# Mutating a minibinder against a Roadblock/LAMTOR2 domain

A methionine on a target helix sits among the binder's hydrophobic side chains, while nearby a target strand pairs with a binder strand. The target is a Roadblock/LAMTOR2 domain-containing protein from Rubrobacter xylanophilus, and the minibinder has 82 residues. Every structure and outcome here is a prediction model's reading of the interface, not a laboratory measurement.

Target: MTEKSGEREGRDLEQVLADLRALSPDIRSCAVLTREGKLLGTSHPEGVDRERVQAMLGALTGLLDGVARENGKERVVQARVRADGGYVLVVRMEGGAALAAITGLDARLGLALYDMRNARAEIERAIEEVAR

Starting binder: MRRRRRRLRRGRLPRSIRREAIRFVRLFRDITGNDDEEEEEDEDDYEFDYDVFEDDDGRDILRLTMPYDGRIKAIIDIILLD

A model of the two together, with the target as the first chain:
């Protein structure tokens, strides 16, 4: 036979996240978490402590869910967090998972959020492929 | 229609949510390299107030401000959906 053919497989979740970072250079790190706060996939620069990022994002999502509940709301759609050293941006996907990104203080947040929202469909597809 | 936000209400965070907010700020500071032993923080000195506004699209936006010792440690803007 001639060749090992071009595969049309969807990419795995962490490759999708790496491509998001390449597309949107203001995003330093990004991660996808379940509704329960479990880390499904990440893309980080070298040296990032995955356990600490997971703990931080878990605390943030718990905070956001608690605020929604306290205000009689079903869910958080989007969050923008400004703190020392940068921003954390959160967008929720239709399946309930959250996409979070860490940026610097000089980030163009509208562009980053636009790229994050556009990535949601591919991320959801990657999540569903794993769950099979 | 004006672009001015209209405050709908103000509130305080329950204790369980406050602890998560403080935990987030401390972890984020640790991750971004602000981990020098600068100052000891007392959880009771954090004040958490939030305001809820309605944007031009009729969505509720909640702003949580986390002041500590005369500085704002975080500002969180949240879009809520029914």
């Amino acid at each position: 036979m001639t060749e090992k053919s071009g595969e049309r497989e969807g990419r795995d979740l962490e490759q999708v996240l790496a491509d998001l970072r390449a597309l949107s250079p203001d995003i330093r790190s990004c991660a996808v978490l379940t509704r329960e706060g479990k880390l499904l996939g990440t893309s980080h620069p070298e040296g990032v402590d995955r356990e600490r990022v997971q703990a931080m994002l878990g605390a943030l999502t718990g905070l956001l869910d608690g605020v929604a509940r306290e205000n009689g709301k079903e869910r958080v759609v989007q969050a923008r967090v400004r703190a020392d050293g940068g921003y954390v941006l959160v967008v929720r996907m239709e399946g309930g998972a959250a996409l979070a990104a860490i940026t610097g203080l000089d980030a163009r947040l509208g562009l980053a959020l636009y790229d994050m929202r556009n990535a949601r469909a591919e991320i959801e597809r990657a999540i569903e492929e794993v769950a099979r | 229609m004006r672009r001015r936000r209209r405050r709908l209400r103000r509130g305080r965070l329950p204790r369980s949510i406050r602890r998560e907010a403080i935990r987030f700020v401390r972890l984020f500071r640790d991750i971004t390299g602000n981990d020098d032993e600068e100052e000891e923080e007392d959880e009771d000195d954090y004040e958490f107030d939030y305001d809820v506004f309605e944007d031009d699209d009729g969505r509720d936006i909640l702003r949580l401000t986390m002041p500590y010792d005369g500085r704002i440690k975080a500002i969180i803007d949240i879009i809520l959906l029914d």

Each step mutates the current lead, initially the starting binder. Mutations are always in the binder, and target residues are labeled as such.

## P14R and Y50S

Loop residue P14 rests against target E70, and Y50, on strand 2, against target N71. The variant is predicted to bind more weakly than the current lead, which stays. R14 forms a salt bridge with target E70, but S50 loses steady contact. The new charge pair may not compensate for removing the ring.

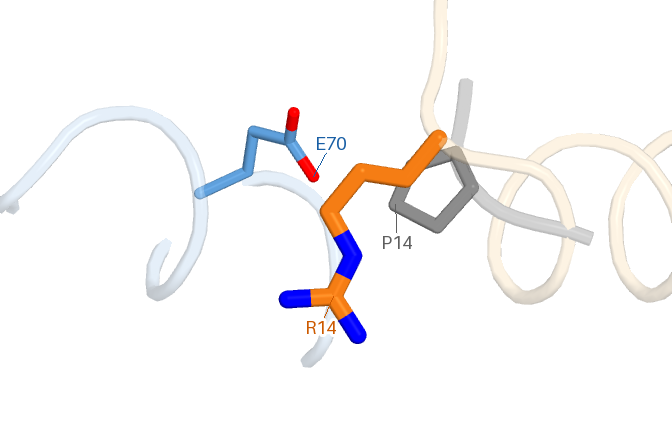
P14R beside target E70, with the old side chain gray, the new one orange and target residues blue. Only one of the repeated predictions is pictured each time, with dashes for its possible hydrogen bonds; the discussion ignores those that don't recur across predictions.

## D30N and Y50E

D30, on helix 1, forms a salt bridge with target R52, while Y50 touches target N71. Next to the current lead, this variant is predicted to bind worse and is dropped. Neutral N30 still hydrogen-bonds to target R52, whereas E50 makes no lasting contact. Tyrosine's removal is common to both declines, making it a suspect.

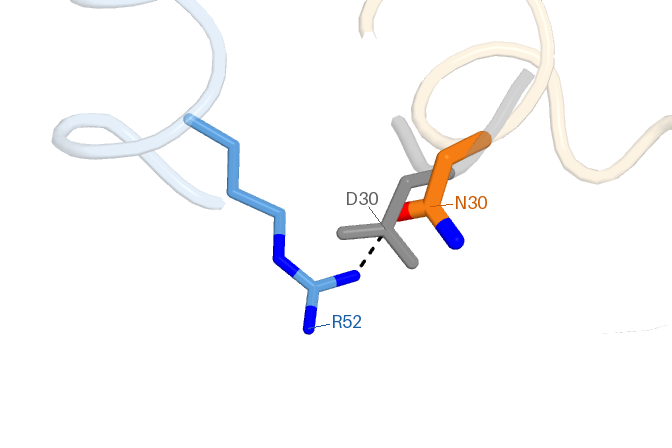
D30N with target R52.

## F24R, I75L and I78V

F24, on helix 1, nestles among target M56, L60, V81 and V88. On strand 4, I75 pairs its backbone with target R82, and I78 contacts target L64, V67 and V76. The modelled result is a large loss in affinity, so the lead stands. The variant cannot be placed reliably on the target. A charge in F24's hydrophobic pocket is a plausible cause, though it is not tested alone.

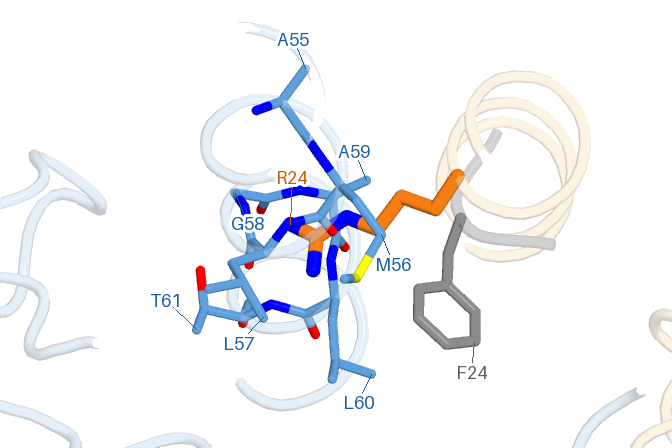
F24R, with the variant laid onto the earlier design's pose, near target M56, A59 and L60.

## L64V, L80K and L81Q

L64, on strand 3, touches target L63. On strand 4, L80 lies against target A68, K73 and V76, while L81 bonds to the backbone of target E74 and R75. Following these mutations, predicted binding is greatly reduced, and none is kept. V64 loses contact, K80 trades its old neighbors for a salt bridge with target E74, and Q81 loses the backbone bond to that glutamate. Reduced hydrophobic packing probably contributes.

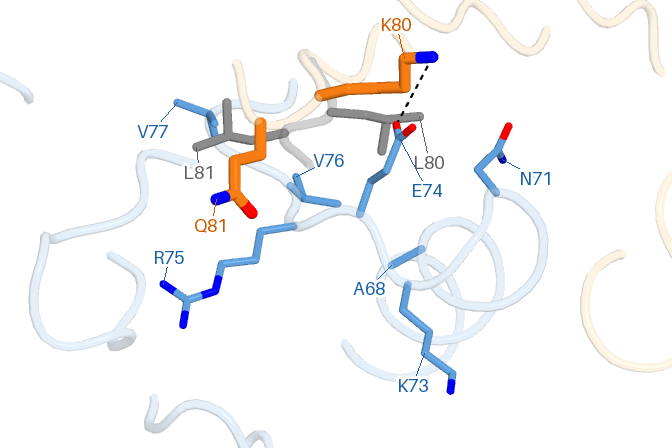
L80K and L81Q among target A68, K73, E74, R75 and V76.

## R23N, D30S and L64F

R23, on helix 1, touches target A59, D30 pairs with target R52, and L64 meets target L63. The prediction: essentially no change in binding, and no new lead. N23 and S30 only graze their partners, while F64 keeps its contact. The D30 salt bridge appears dispensable here, and position 64 seems to accept a larger hydrophobic group.

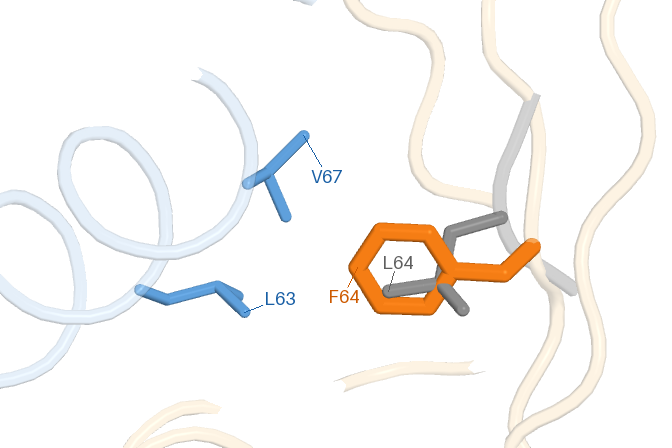
L64F near target L63 and V67.

## I17V, D30G and Y50K

I17, on helix 1, covers target G66, while D30 and Y50 engage target R52 and N71. This variant is expected to show weaker binding than the current lead and is set aside. V17 still reaches target G66, but G30 and K50 hardly meet the target. Losing the tyrosine may matter again, and glycine could also loosen the helix.

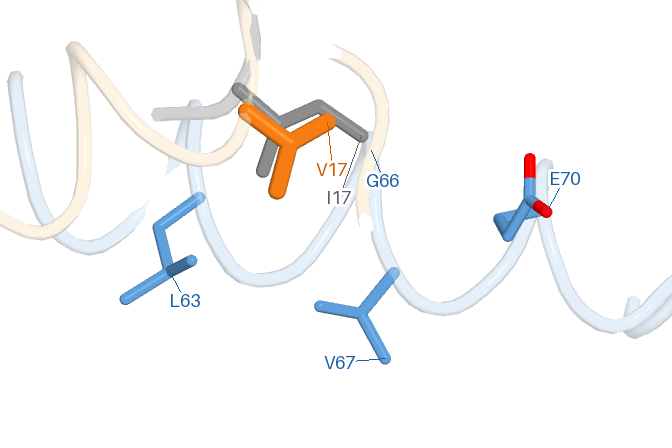
I17V near target L63, G66 and V67.

## V52T, I76V and D77Y

V52, on strand 2, brushes target N71. On strand 4, I76 touches target V81, and D77 holds target R80 through backbone bonding and a salt bridge. Compared with the current lead, the variant binds worse in the model and is discarded. T52 and V76 keep similar contacts. Y77 retains the backbone pairing and leans on the arginine, but cannot offset its charge, a likely cost.

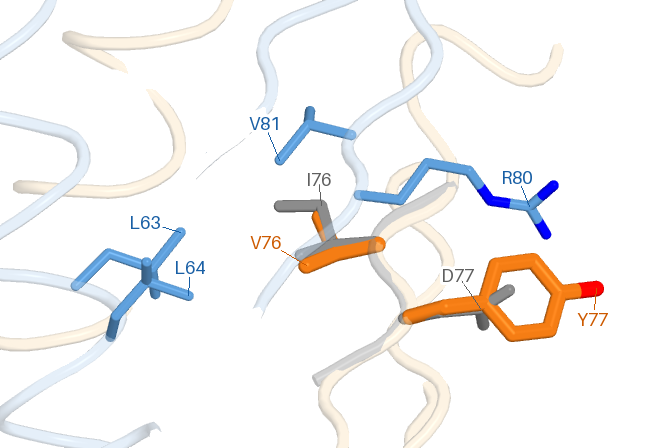
D77Y and I76V with target R80 and V81.

## L27N, I78V and I79H

L27, on helix 1, covers target A55 and M56. I78 contacts target L64, V67 and V76, and I79 pairs with the backbone of target V77 and Q78. The computed affinity shows no real change, so the lead remains. N27 keeps both partners, V78 reaches only target V76, and H79 preserves the strand pairing. I78V is tolerated here, so it probably does not explain the earlier large loss by itself.

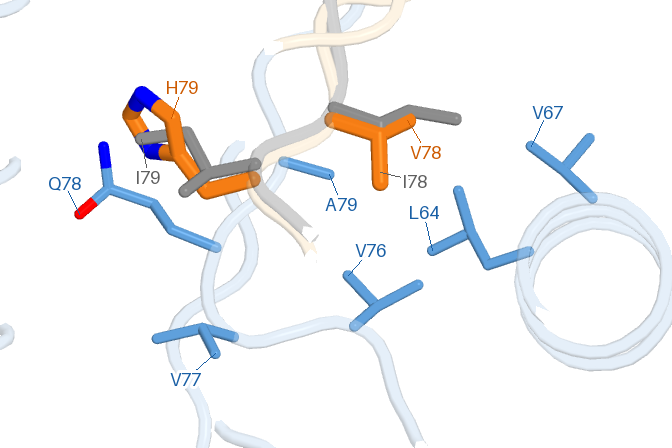
I79H and I78V alongside target V67, V76, V77 and Q78.

## D60T and L81D

D60, on strand 3, forms a salt bridge with target K73, and L81 lies along target R75 and V77. With these mutations, predicted binding is about unaltered, and the lead holds. T60 still touches the lysine, without the charge pair. D81 keeps the backbone bonds to target E74 and R75, suggesting that these matter more than the leucine side chain.

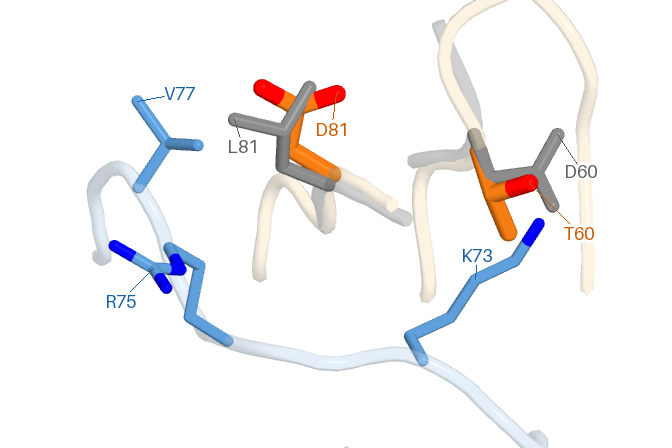
L81D and D60T near target K73, R75 and V77.

## F28M and A74W

F28, on helix 1, fits against target M56, A83, G86 and V88, while A74, on strand 4, skims target R82 and A83. The predicted outcome: a worse binder, not carried forward. M28 keeps only target M56 and V88, and W74 settles against target A83. Methionine may fill this hollow less well than a ring, though the bulky tryptophan could also be responsible.

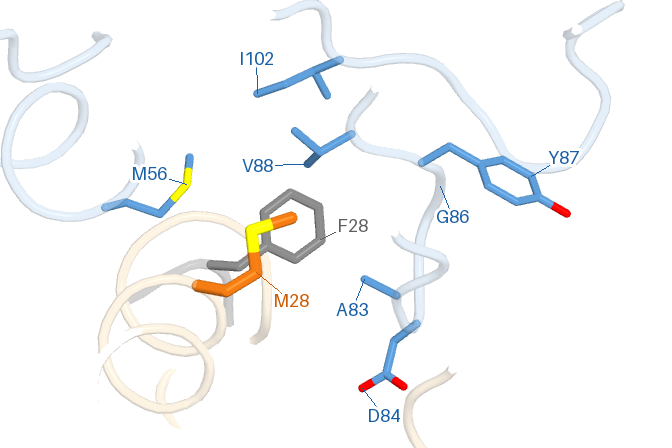
F28M among target M56, A83, G86 and V88.

## L13V and R63Y

Loop residue L13 grazes target L63 and V67, and R63, on strand 3, sits near the like charge of target R80. The variant is expected to bind more weakly than the current lead, which stays. Neither new side chain holds a contact. Removing a repulsion should help, so the local contacts do not readily explain this result.

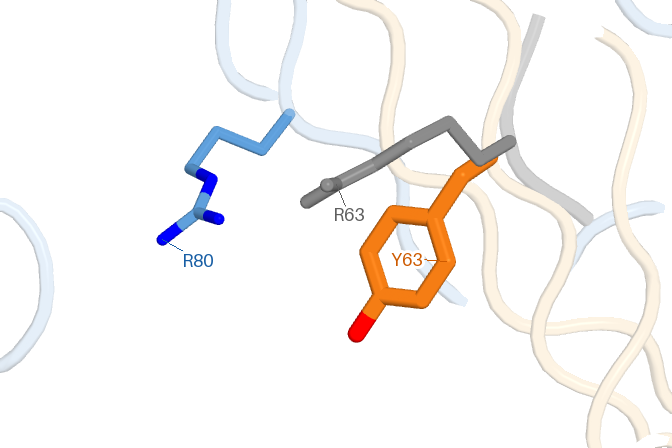
R63Y with target R80.

## D77N and D82L

D77 forms a salt bridge with target R80, as the terminal D82 does with target K73. Beside the current lead, this variant is modelled to bind worse and is dropped. N77 keeps only its backbone pairing, and L82 scarcely reaches the target. Both replacements of D77 accompany a decline, which suggests that its charge is useful.

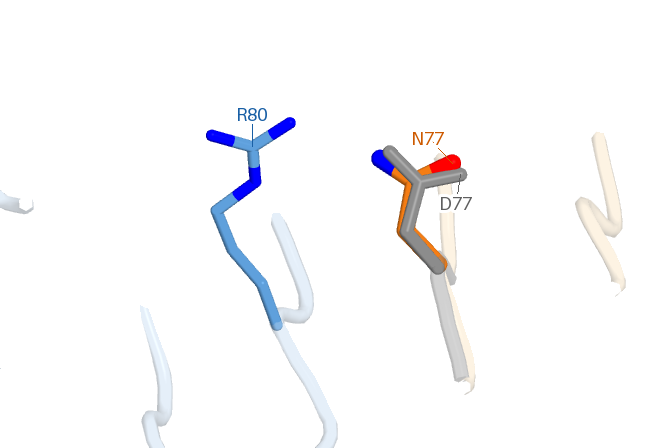
D77N facing target R80.

## L13W and D82R

L13 lightly touches target L63 and V67, and D82 pairs with target K73. Predicted affinity is roughly unchanged, leaving the lead in place. W13 now rests on target V67, while R82 has no steady partner. Either the terminal salt bridge matters little or the tryptophan makes up for it.

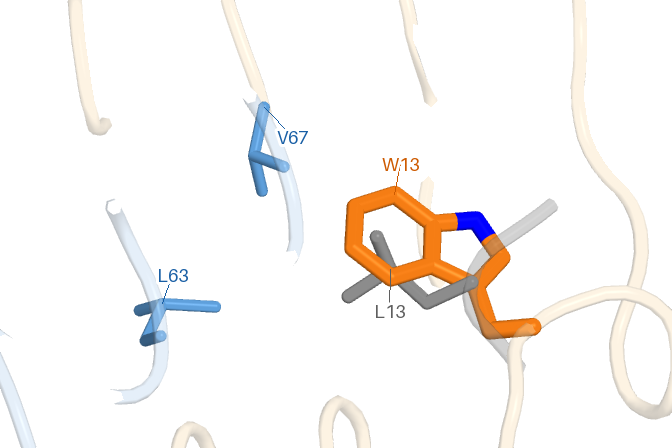
L13W near target L63 and V67.

## R23K and L62V

R23 touches target A59, and L62, on strand 3, touches target V67. After these mutations, computed binding stays about level, and the lead is retained. K23 and V62 keep the same partners, as conservative replacements often do. Y50 loses its contact with target N71, so that contact alone may not explain the declines seen when the tyrosine is replaced.

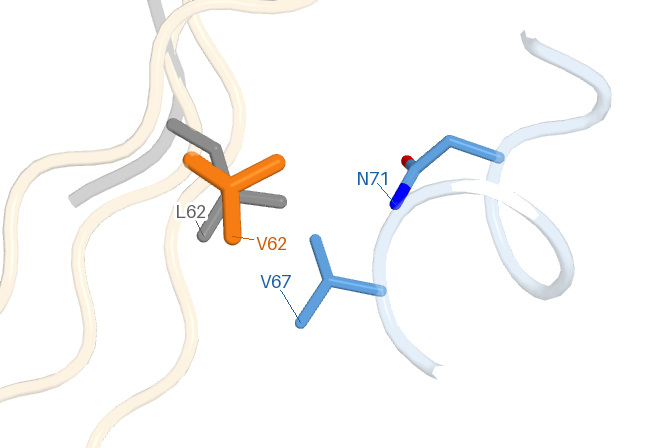
L62V near target V67 and N71.

## R26H, L81A and D82N

R26, on helix 1, has no regular target partner. L81 lies along target R75 and V77, and D82 pairs with target K73. The prediction: a better binder, which becomes the current lead with all three mutations. H26 remains out of contact, and A81 keeps its backbone bonds and still touches target R75. N82 exchanges the salt bridge for a backbone hydrogen bond involving that arginine. The strand's end may sit more comfortably, but no single mutation can be credited.

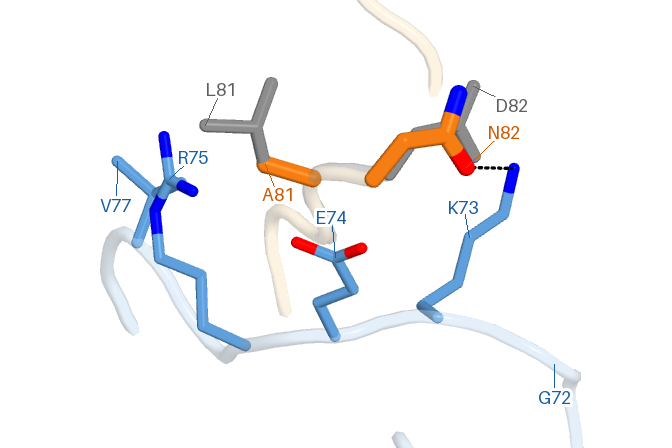
L81A and D82N beside target K73, E74, R75 and V77.

## I17L and K73V

In the current lead, I17 contacts target L63 and G66, while binder K73, on strand 4, skims target R82, A83 and D84. The variant is predicted to bind more strongly and takes over as lead, keeping both mutations. L17 also reaches target V67, whereas V73 stays peripheral. Elsewhere, Y50 gains a hydrogen bond to target N71, and N82 loses its bond to target R75. Leucine may fit the target helix more snugly, though the valine could contribute too.

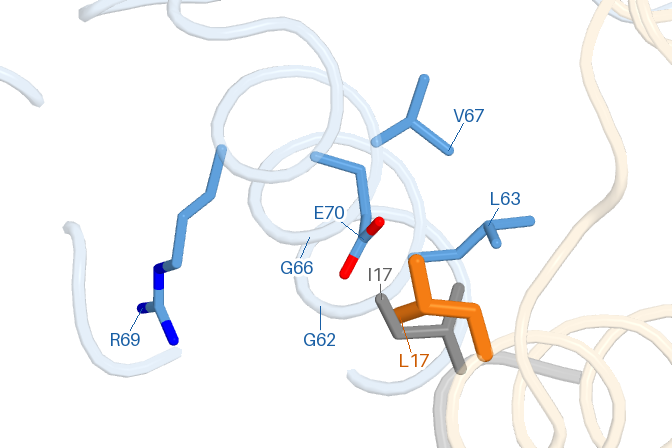
I17L against target G66, V67 and E70.

## E20K and I79T

E20, on helix 1, lies against target L63, and I79 runs along target V77 and Q78. Next to the current lead, the variant is predicted to bind about equally well and is not adopted. K20 touches target G62 and L63, and T79 keeps the strand pairing. Position 20 probably contributes through its carbon chain more than its charge, and position 79 through its backbone.

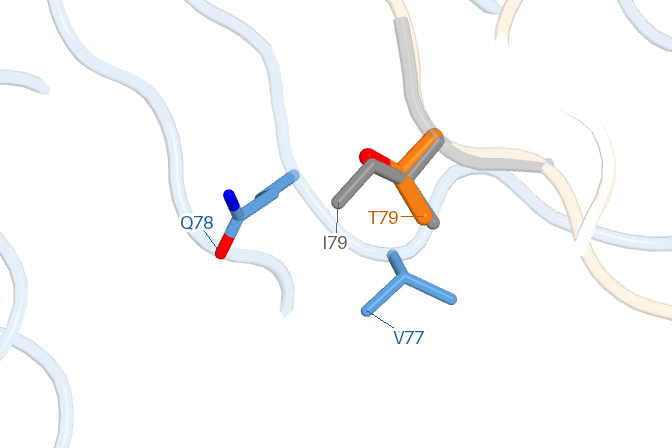
I79T alongside target V77 and Q78.

## R15P, F28L and T32F

On helix 1, R15 makes no lasting contact, F28 covers target M56, A83, G85, G86 and V88, and T32 touches target G85. Modelled affinity hardly changes, so the lead stands. P15 has no partner, and L28 keeps only target M56 and A83. F32 spreads over target A83, G85, G86, V88 and I102, so the new ring may substitute for the old one.

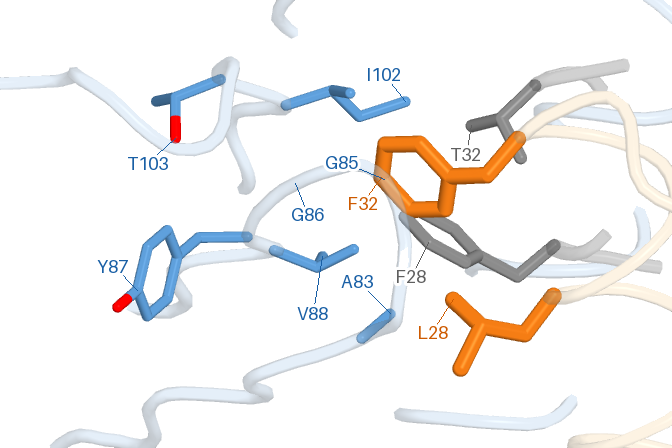
F28L and T32F near target A83, G86, V88 and I102.

## What this target wants

The best design carries I17L, R26H, K73V, L81A and D82N. It is predicted to bind far better than the starting binder, with a confidently modelled interface.

Final binder: MRRRRRRLRRGRLPRSLRREAIRFVHLFRDITGNDDEEEEEDEDDYEFDYDVFEDDDGRDILRLTMPYDGRIVAIIDIILAN

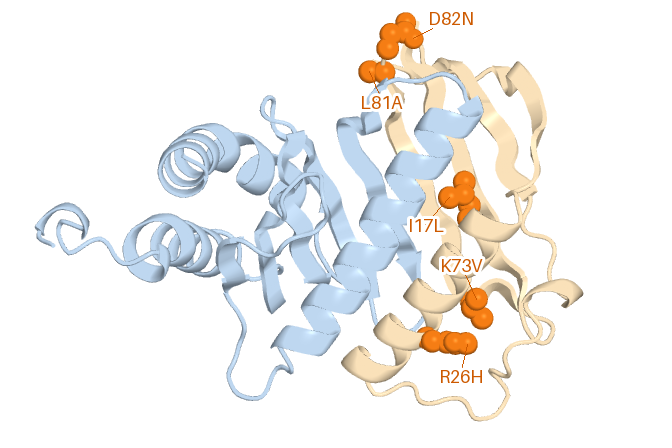
The final complex, with the target pale blue, the binder pale orange and the side chains that differ from the start as orange spheres.

The predictions favor a hydrophobic face on binder helix 1: leucine at 17 over target L63, G66 and V67, F24 and I31 around target M56, and an aromatic ring at 28, or possibly 32, near target A83 and V88.

They also favor unbroken backbone pairing between binder strand 4 and target E74 through R82. Along it, aspartate suits position 77 opposite target R80, and nonpolar side chains suit 76, 78 and 80. Position 79 is permissive, and alanine and asparagine serve well at 81 and 82. Tyrosine at 50 and a large hydrophobic residue at 64 seem worth keeping, while the salt bridges from 30, 60 and 82 appear optional.

The changes to avoid are positive charges at 24 or 80, neutral residues at 77 and replacements of Y50. These cautions remain inferences, since every mutation is tested together with others.